The target is a LysR family transcriptional regulator from Acidaminococcus.

Target sequence: MEKDLVETFLTIAKVNNISEASRVLYVSQATVSYRLKQLERQVGAQLVLRQQGSRGTQLTPNGKRLLPLAQSWLSVNMAFENFQPQE

Starting nanobody, numbered sequentially: QVQLQESGGGLVQAGGSLRLSCAASGNTRRILSSGWYRQAPGKEREFVAGIGLYGSTNYADSVKGRFTISRDNAKNTVYLQMNSLKPEDTAVYYCAVMGGPGRPTGGYQTYWGQGTQVTVSS

All structures and binding effects here are model predictions, and experiments might show otherwise.

## Round 1

S34T+M98G+Q109I scores about level with the starting sequence, which remains the working design. Binder Thr34 keeps the backbone hydrogen bond to target Tyr26, and position 109 stays out of contact. Gly98 gives up methionine's packing against target Glu20, Arg23 and Val24, but binder Tyr108 shifts from Val15 toward the latter two, perhaps compensating.

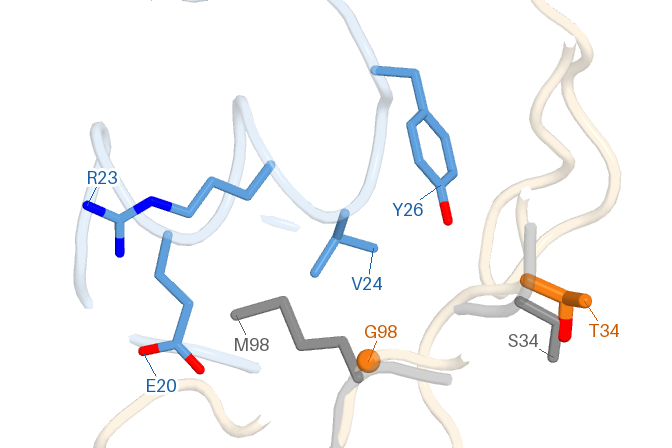
M98G and S34T beside target Glu20, Arg23, Val24 and Tyr26, with old side chains gray, new ones orange and target residues blue. Dashes in these pictures mark polar contacts in a single prediction; the text follows the consensus of the predictions, so the two can differ.

## Round 2

S33I+Y54S is expected to be a much weaker binder, and the model cannot place it reliably. Isoleucine lacks the hydroxyl that bonded to target Tyr26, while serine removes the ring lying against target Glu7, Leu10 and Leu74. Either loss could be responsible.

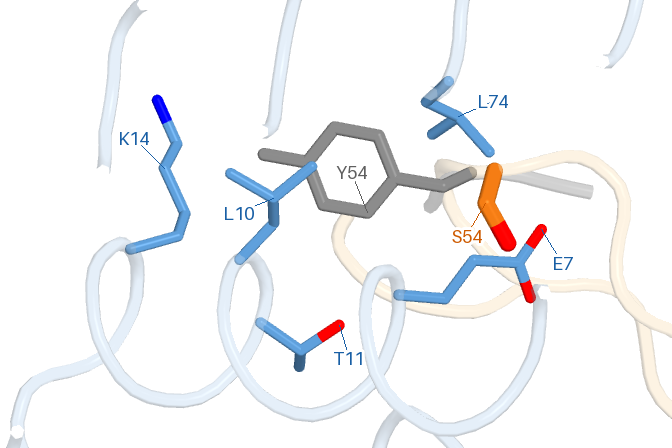
Y54S overlaid on the earlier pose, near target Glu7, Leu10 and Leu74.

## Round 3

S33V+I51W+S56N scores far below the working design, with no dependable pose. The replaced serines hydrogen-bonded to target Tyr26 and Glu7. Binder Ile51 only grazed Tyr26, and tryptophan may be too bulky there.

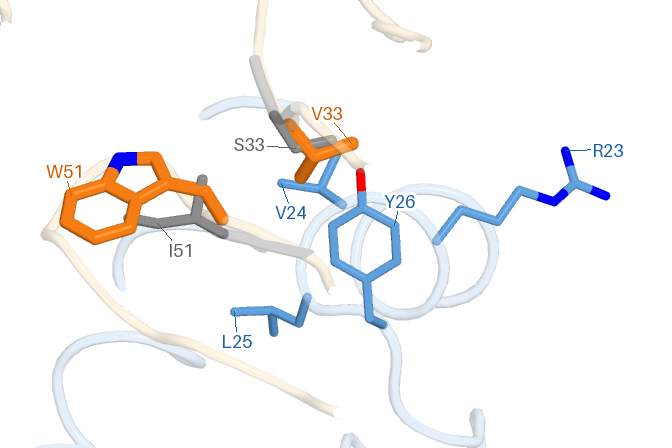
S33V and I51W on the earlier pose, beside target Arg23 through Tyr26.

## Round 4

The predicted effect of S33Q+L53Y+N58M is neutral, and the working design stands. The nanobody docks differently: Gln33 and Met58 leave the target's Val24–Tyr26 stretch for Ser75, with Gln33 also touching Met78. Binder Tyr53 retains contact with target Lys14 and adds a backbone hydrogen bond to Gln71. The tie therefore says little about tolerance in the original pose.

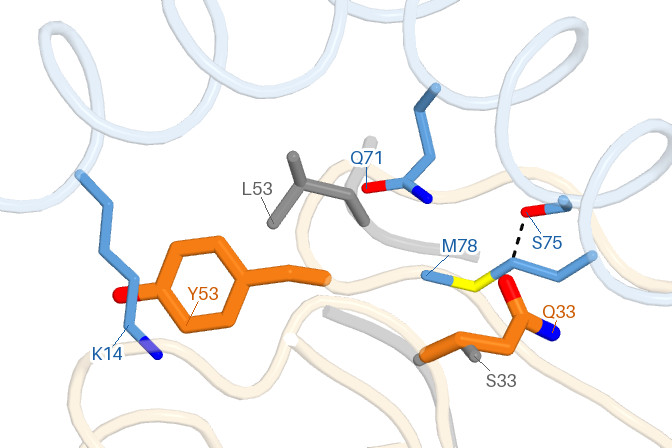
S33Q and L53Y near target Lys14, Gln71, Ser75 and Met78, with the old binder overlaid on the new pose.

## Round 5

S56H+N58I is computed to be strongly unfavorable, and its placement is uncertain. Binder Ser56 hydrogen-bonded to target Glu7, and binder Asn58 to the backbone of target Leu25. Histidine may crowd the first site, while isoleucine's side chain cannot bond at the second.

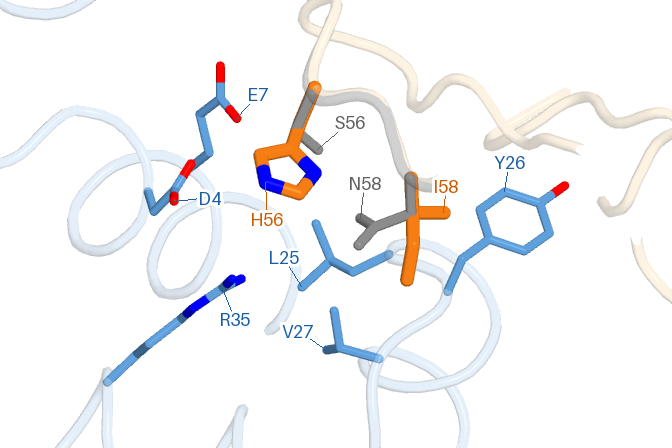
S56H and N58I on the earlier pose, near target Glu7, Leu25 and Tyr26.

## Round 6

L32I+N58M is much less likely to bind, by the model. Binder Leu32 rested against target Val24, and methionine removes the amide near target Leu25. No clear pose emerges, and the old contacts do not explain so large a drop.

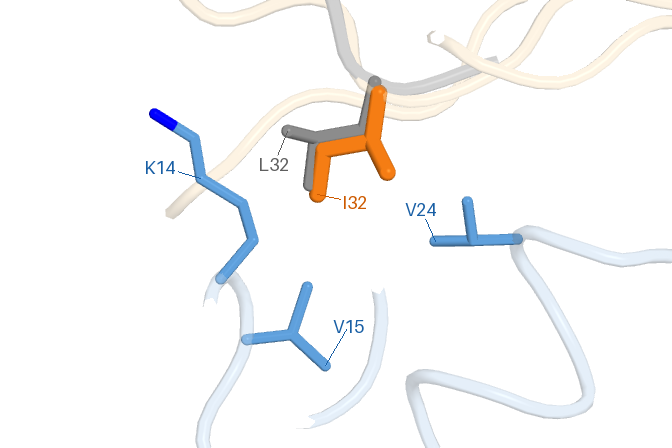
L32I on the earlier pose, beside target Lys14, Val15 and Val24.

## Round 7

G35S+Y54G+N58R scores far below the working design and finds no settled placement. Glycine deletes the ring covering target Leu10 and Leu74. Serine may crowd the backbone bond from binder position 35 to target Tyr26, and arginine replaces the asparagine bonded to target Leu25.

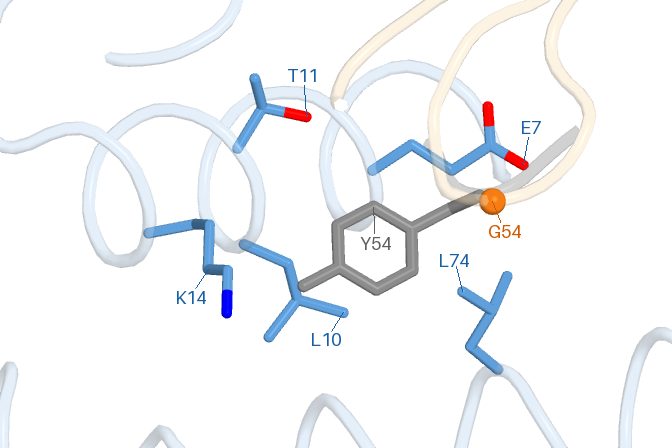
Y54G on the earlier pose, near target Glu7, Leu10 and Leu74.

## Round 8

For Y54K+S56N+Y108S, the predicted effect is strongly negative. The pose is unresolved, and two binder rings are gone: one lay against target Leu10 and Leu74, a poor setting for lysine's charge, and the other against target Val15 and Glu20. The serine bonded to target Glu7 also changes.

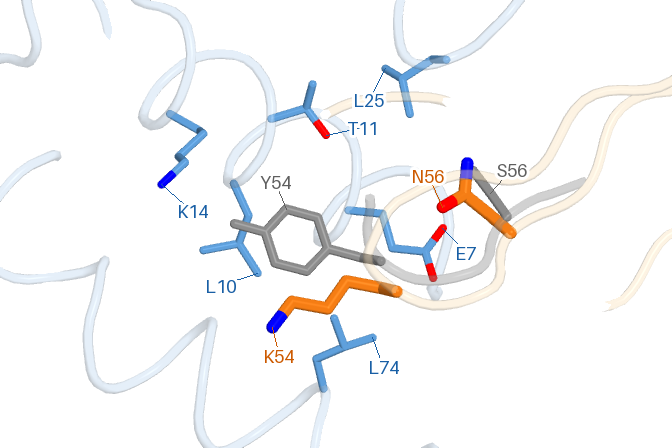
Y54K and S56N on the earlier pose, near target Glu7, Leu10, Leu25 and Leu74.

## Round 9

S34T+N58K is expected to be a stronger binder and becomes the working design. Binder Thr34 preserves the backbone bond to target Tyr26. Lys58 trades the hydrogen bond to target Leu25 for packing against Tyr26, whose ring suits a long, positively charged side chain. Lysine is the plausible contributor, though neither substitution is tested alone.

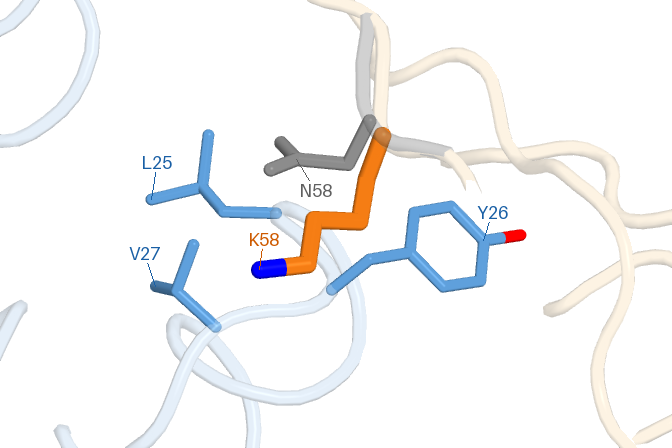
N58K beside target Leu25, Tyr26 and Val27.

## Round 10

M98Q+P104G+Y108I is computed to be favorable and is carried forward. Binder Gln98 hydrogen-bonds to target Arg23, where methionine only packed. Ile108 loses tyrosine's bond to the target's Val15 backbone but lies against Val15, Glu20 and Arg23, probably using their nonpolar portions. Binder Gly104 makes no lasting contact, while Thr110 and Ser33 gain hydrogen bonds to target Arg23 and the Val24 backbone, respectively.

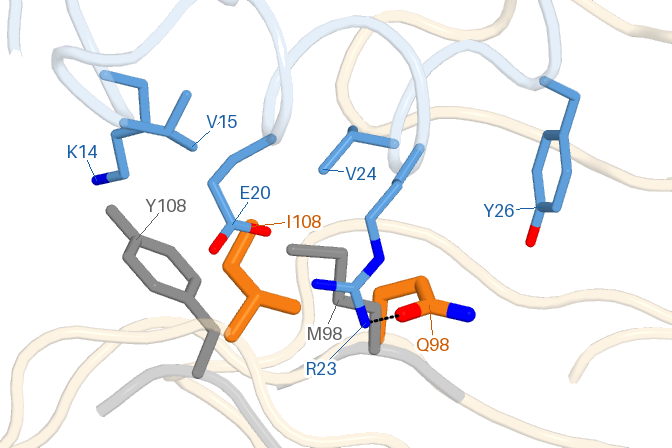
Y108I and M98Q near target Val15, Glu20, Arg23 and Val24.

## Round 11

L32I+S56T+I108Y is expected to be a much weaker binder. The restored Tyr108 touches only target Glu20, and binder Gln98 and Thr110 both release target Arg23. Binder Ile32 keeps target Val24 but loses Lys14. Thr56 adds contact with target Glu7, apparently too little to compensate.

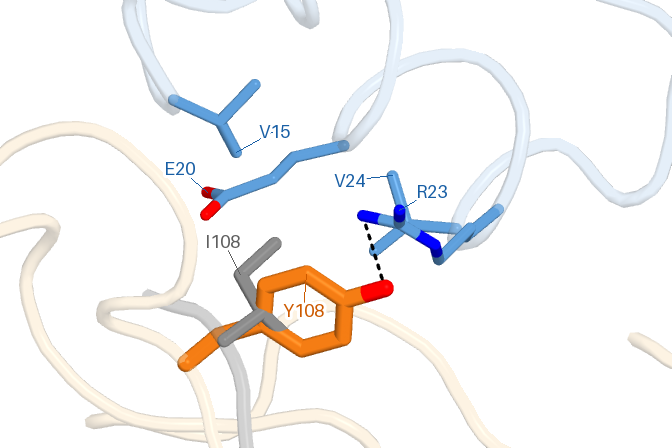
I108Y beside target Val15, Glu20, Arg23 and Val24.

## Round 12

L32M+Y54L+G106W scores far below the working design, without a trustworthy pose. Leucine may not reproduce tyrosine's flat fit against target Glu7, Leu10 and Leu74. Methionine also alters the side chain facing target Lys14 and Val24, and tryptophan adds bulk at a previously noncontacting loop position.

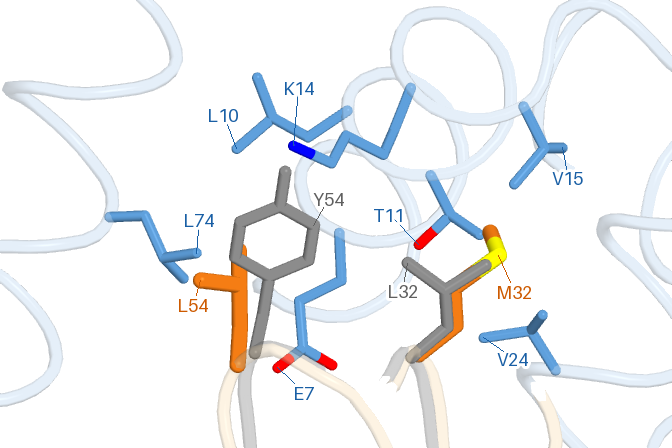
Y54L and L32M on the earlier pose, near target Glu7, Leu10, Lys14, Val24 and Leu74.

## Round 13

The predicted effect of I108D+T110S is negative. Binder position 108 loses its packing against target Val15, Glu20 and Arg23, and positions 98 and 110 lose their bonds to Arg23. Aspartate offers less nonpolar surface and may be repelled by Glu20.

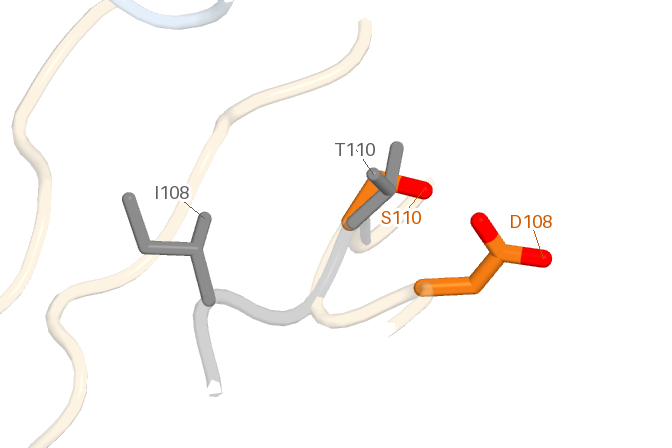
I108D and T110S, with the old binder overlaid on the new pose and no target residues drawn.

## Round 14

L32V+Y54F+S56Y is less likely to bind, by the model. Binder Val32 keeps leucine's partners, but Phe54 leaves target Glu7 and Leu74 for Thr11 and Lys14, retaining Leu10. Tyr56 packs against target Glu7 and Leu25 instead of making a backbone bond to Glu7. Either the missing hydroxyl or this larger neighbor could shift the ring at position 54.

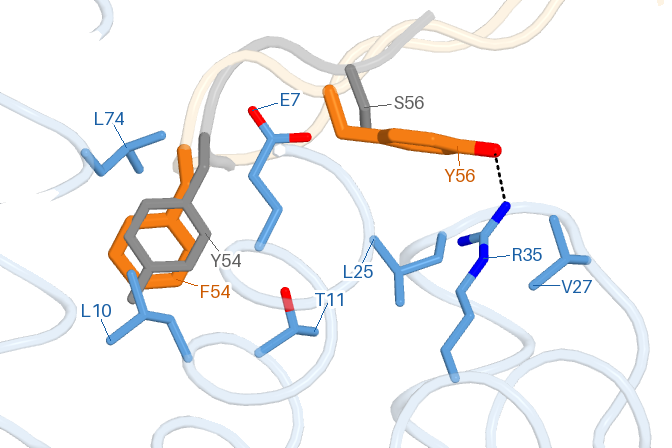
Y54F and S56Y near target Glu7, Leu10, Thr11, Leu25 and Leu74.

## Round 15

G50A+I51H+Y54L is computed to be strongly unfavorable, leaving the docking uncertain. Binder positions 50 and 51 only brushed target Tyr26, so losing the ring against target Leu10 and Leu74 is a likely cause, although a change in loop shape is also possible.

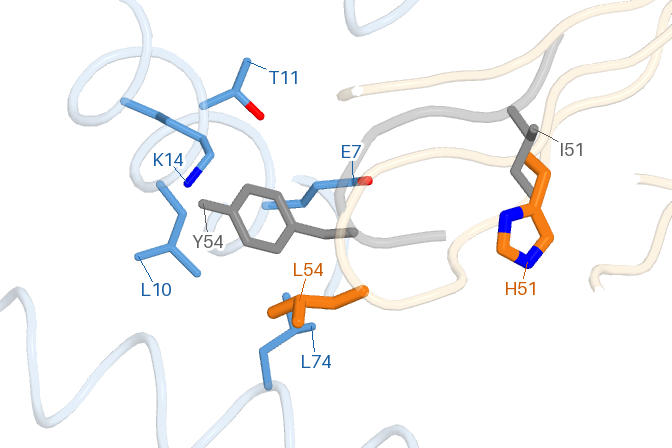
Y54L and I51H, with target Glu7, Leu10, Lys14 and Leu74.

## Round 16

S33K+S56K is much less likely to bind, by the model, and has no reliable pose. Binder Ser33 hydrogen-bonded to target Tyr26 and the Val24 backbone, a site probably too tight for lysine. Position 56 bonded to target Glu7, yet a complementary charge there does not rescue the variant.

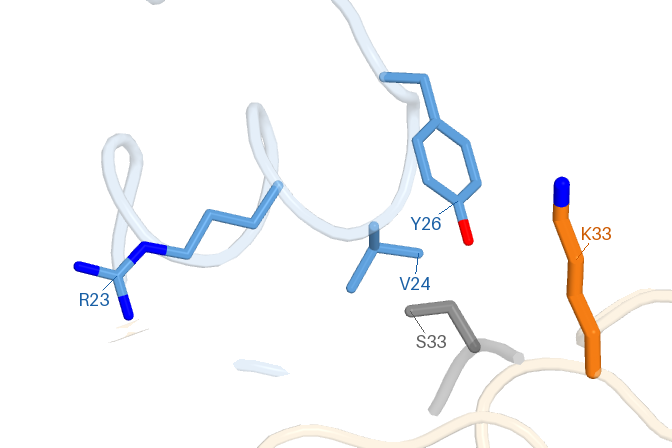
S33K beside target Arg23, Val24 and Tyr26.

## Round 17

T34V+G35L scores far below the working design, and no convincing complex results. Both binder positions bonded to target Tyr26 through their backbones. Leucine in place of glycine may block that close approach, though valine's share is unknown.

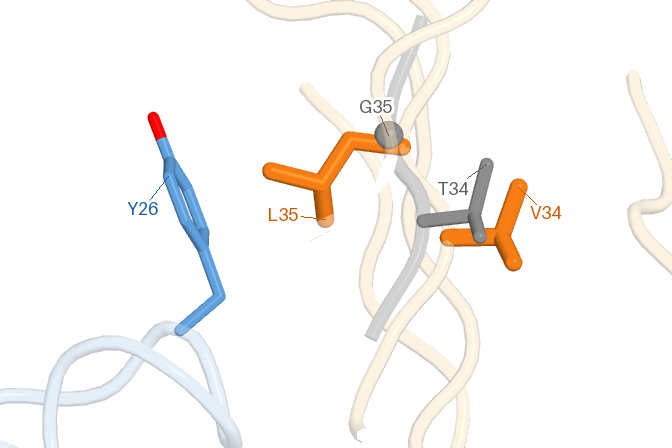
T34V and G35L beside target Tyr26.

## Round 18

G52T+T105E+G106P is expected to be a much stronger binder and becomes the working design. Binder Gly52 scarcely reached target Val24, whereas Thr52 hydrogen-bonds to target Glu7 and packs against Glu7 and Leu25. Its hydroxyl and methyl suit that mixed surface. Binder Tyr54 gains target Met78 and a backbone bond to Lys3, while the hydrogen bonds to target Arg23 disappear. Binder Glu105 and Pro106 make no persistent contact, so Thr52 is the likeliest contributor, but they may help by shaping their loop.

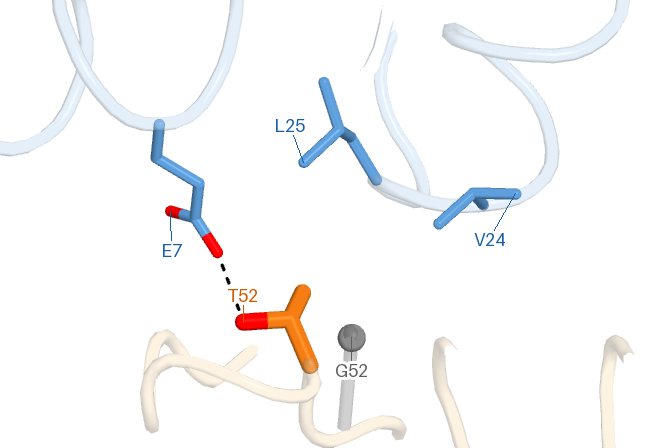
G52T beside target Glu7, Val24 and Leu25.

## Final design

The best design carries S34T+G52T+N58K+M98Q+P104G+T105E+G106P+Y108I. It scores far above the start, with a confidently predicted interface.

Final sequence: QVQLQESGGGLVQAGGSLRLSCAASGNTRRILSTGWYRQAPGKEREFVAGITLYGSTKYADSVKGRFTISRDNAKNTVYLQMNSLKPEDTAVYYCAVQGGPGRGEPGIQTYWGQGTQVTVSS

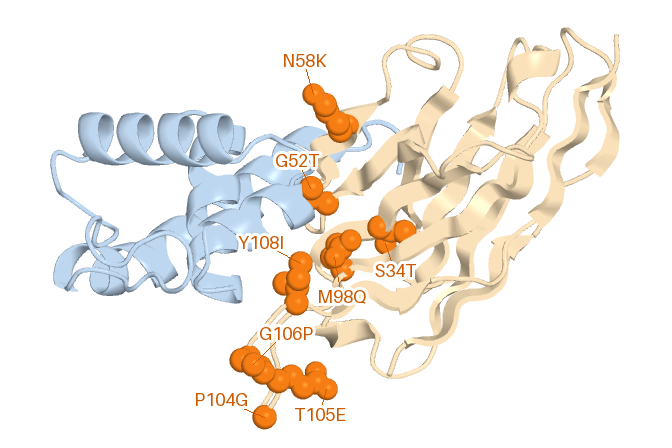
The final complex, with the target pale blue, the binder pale orange and side chains that differ from the start as orange spheres.

## What the predictions favor

The predictions favor surrounding target Tyr26 with small binder residues (Ser33, serine or threonine at 34, and Gly35) for hydrogen bonds, plus Phe47 and Lys58 for packing. Nearby, binder Leu32 covers target Lys14 and Val24.

At target Glu7, they favor the small hydroxyl side chains of binder Thr52 and Ser56, with Tyr54 extending its ring toward target Leu74 and Met78. The target patch of Val15, Glu20, Arg23 and Val24 suits a nonpolar isoleucine at binder position 108, and hydrogen bonds to Arg23 appear dispensable.

The binder changes to avoid are replacing Tyr54, enlarging positions 33, 35 or 56 in this pose, exchanging Leu32, and putting an acid at 108. Because the substitutions come in groups, each of these preferences is an inference.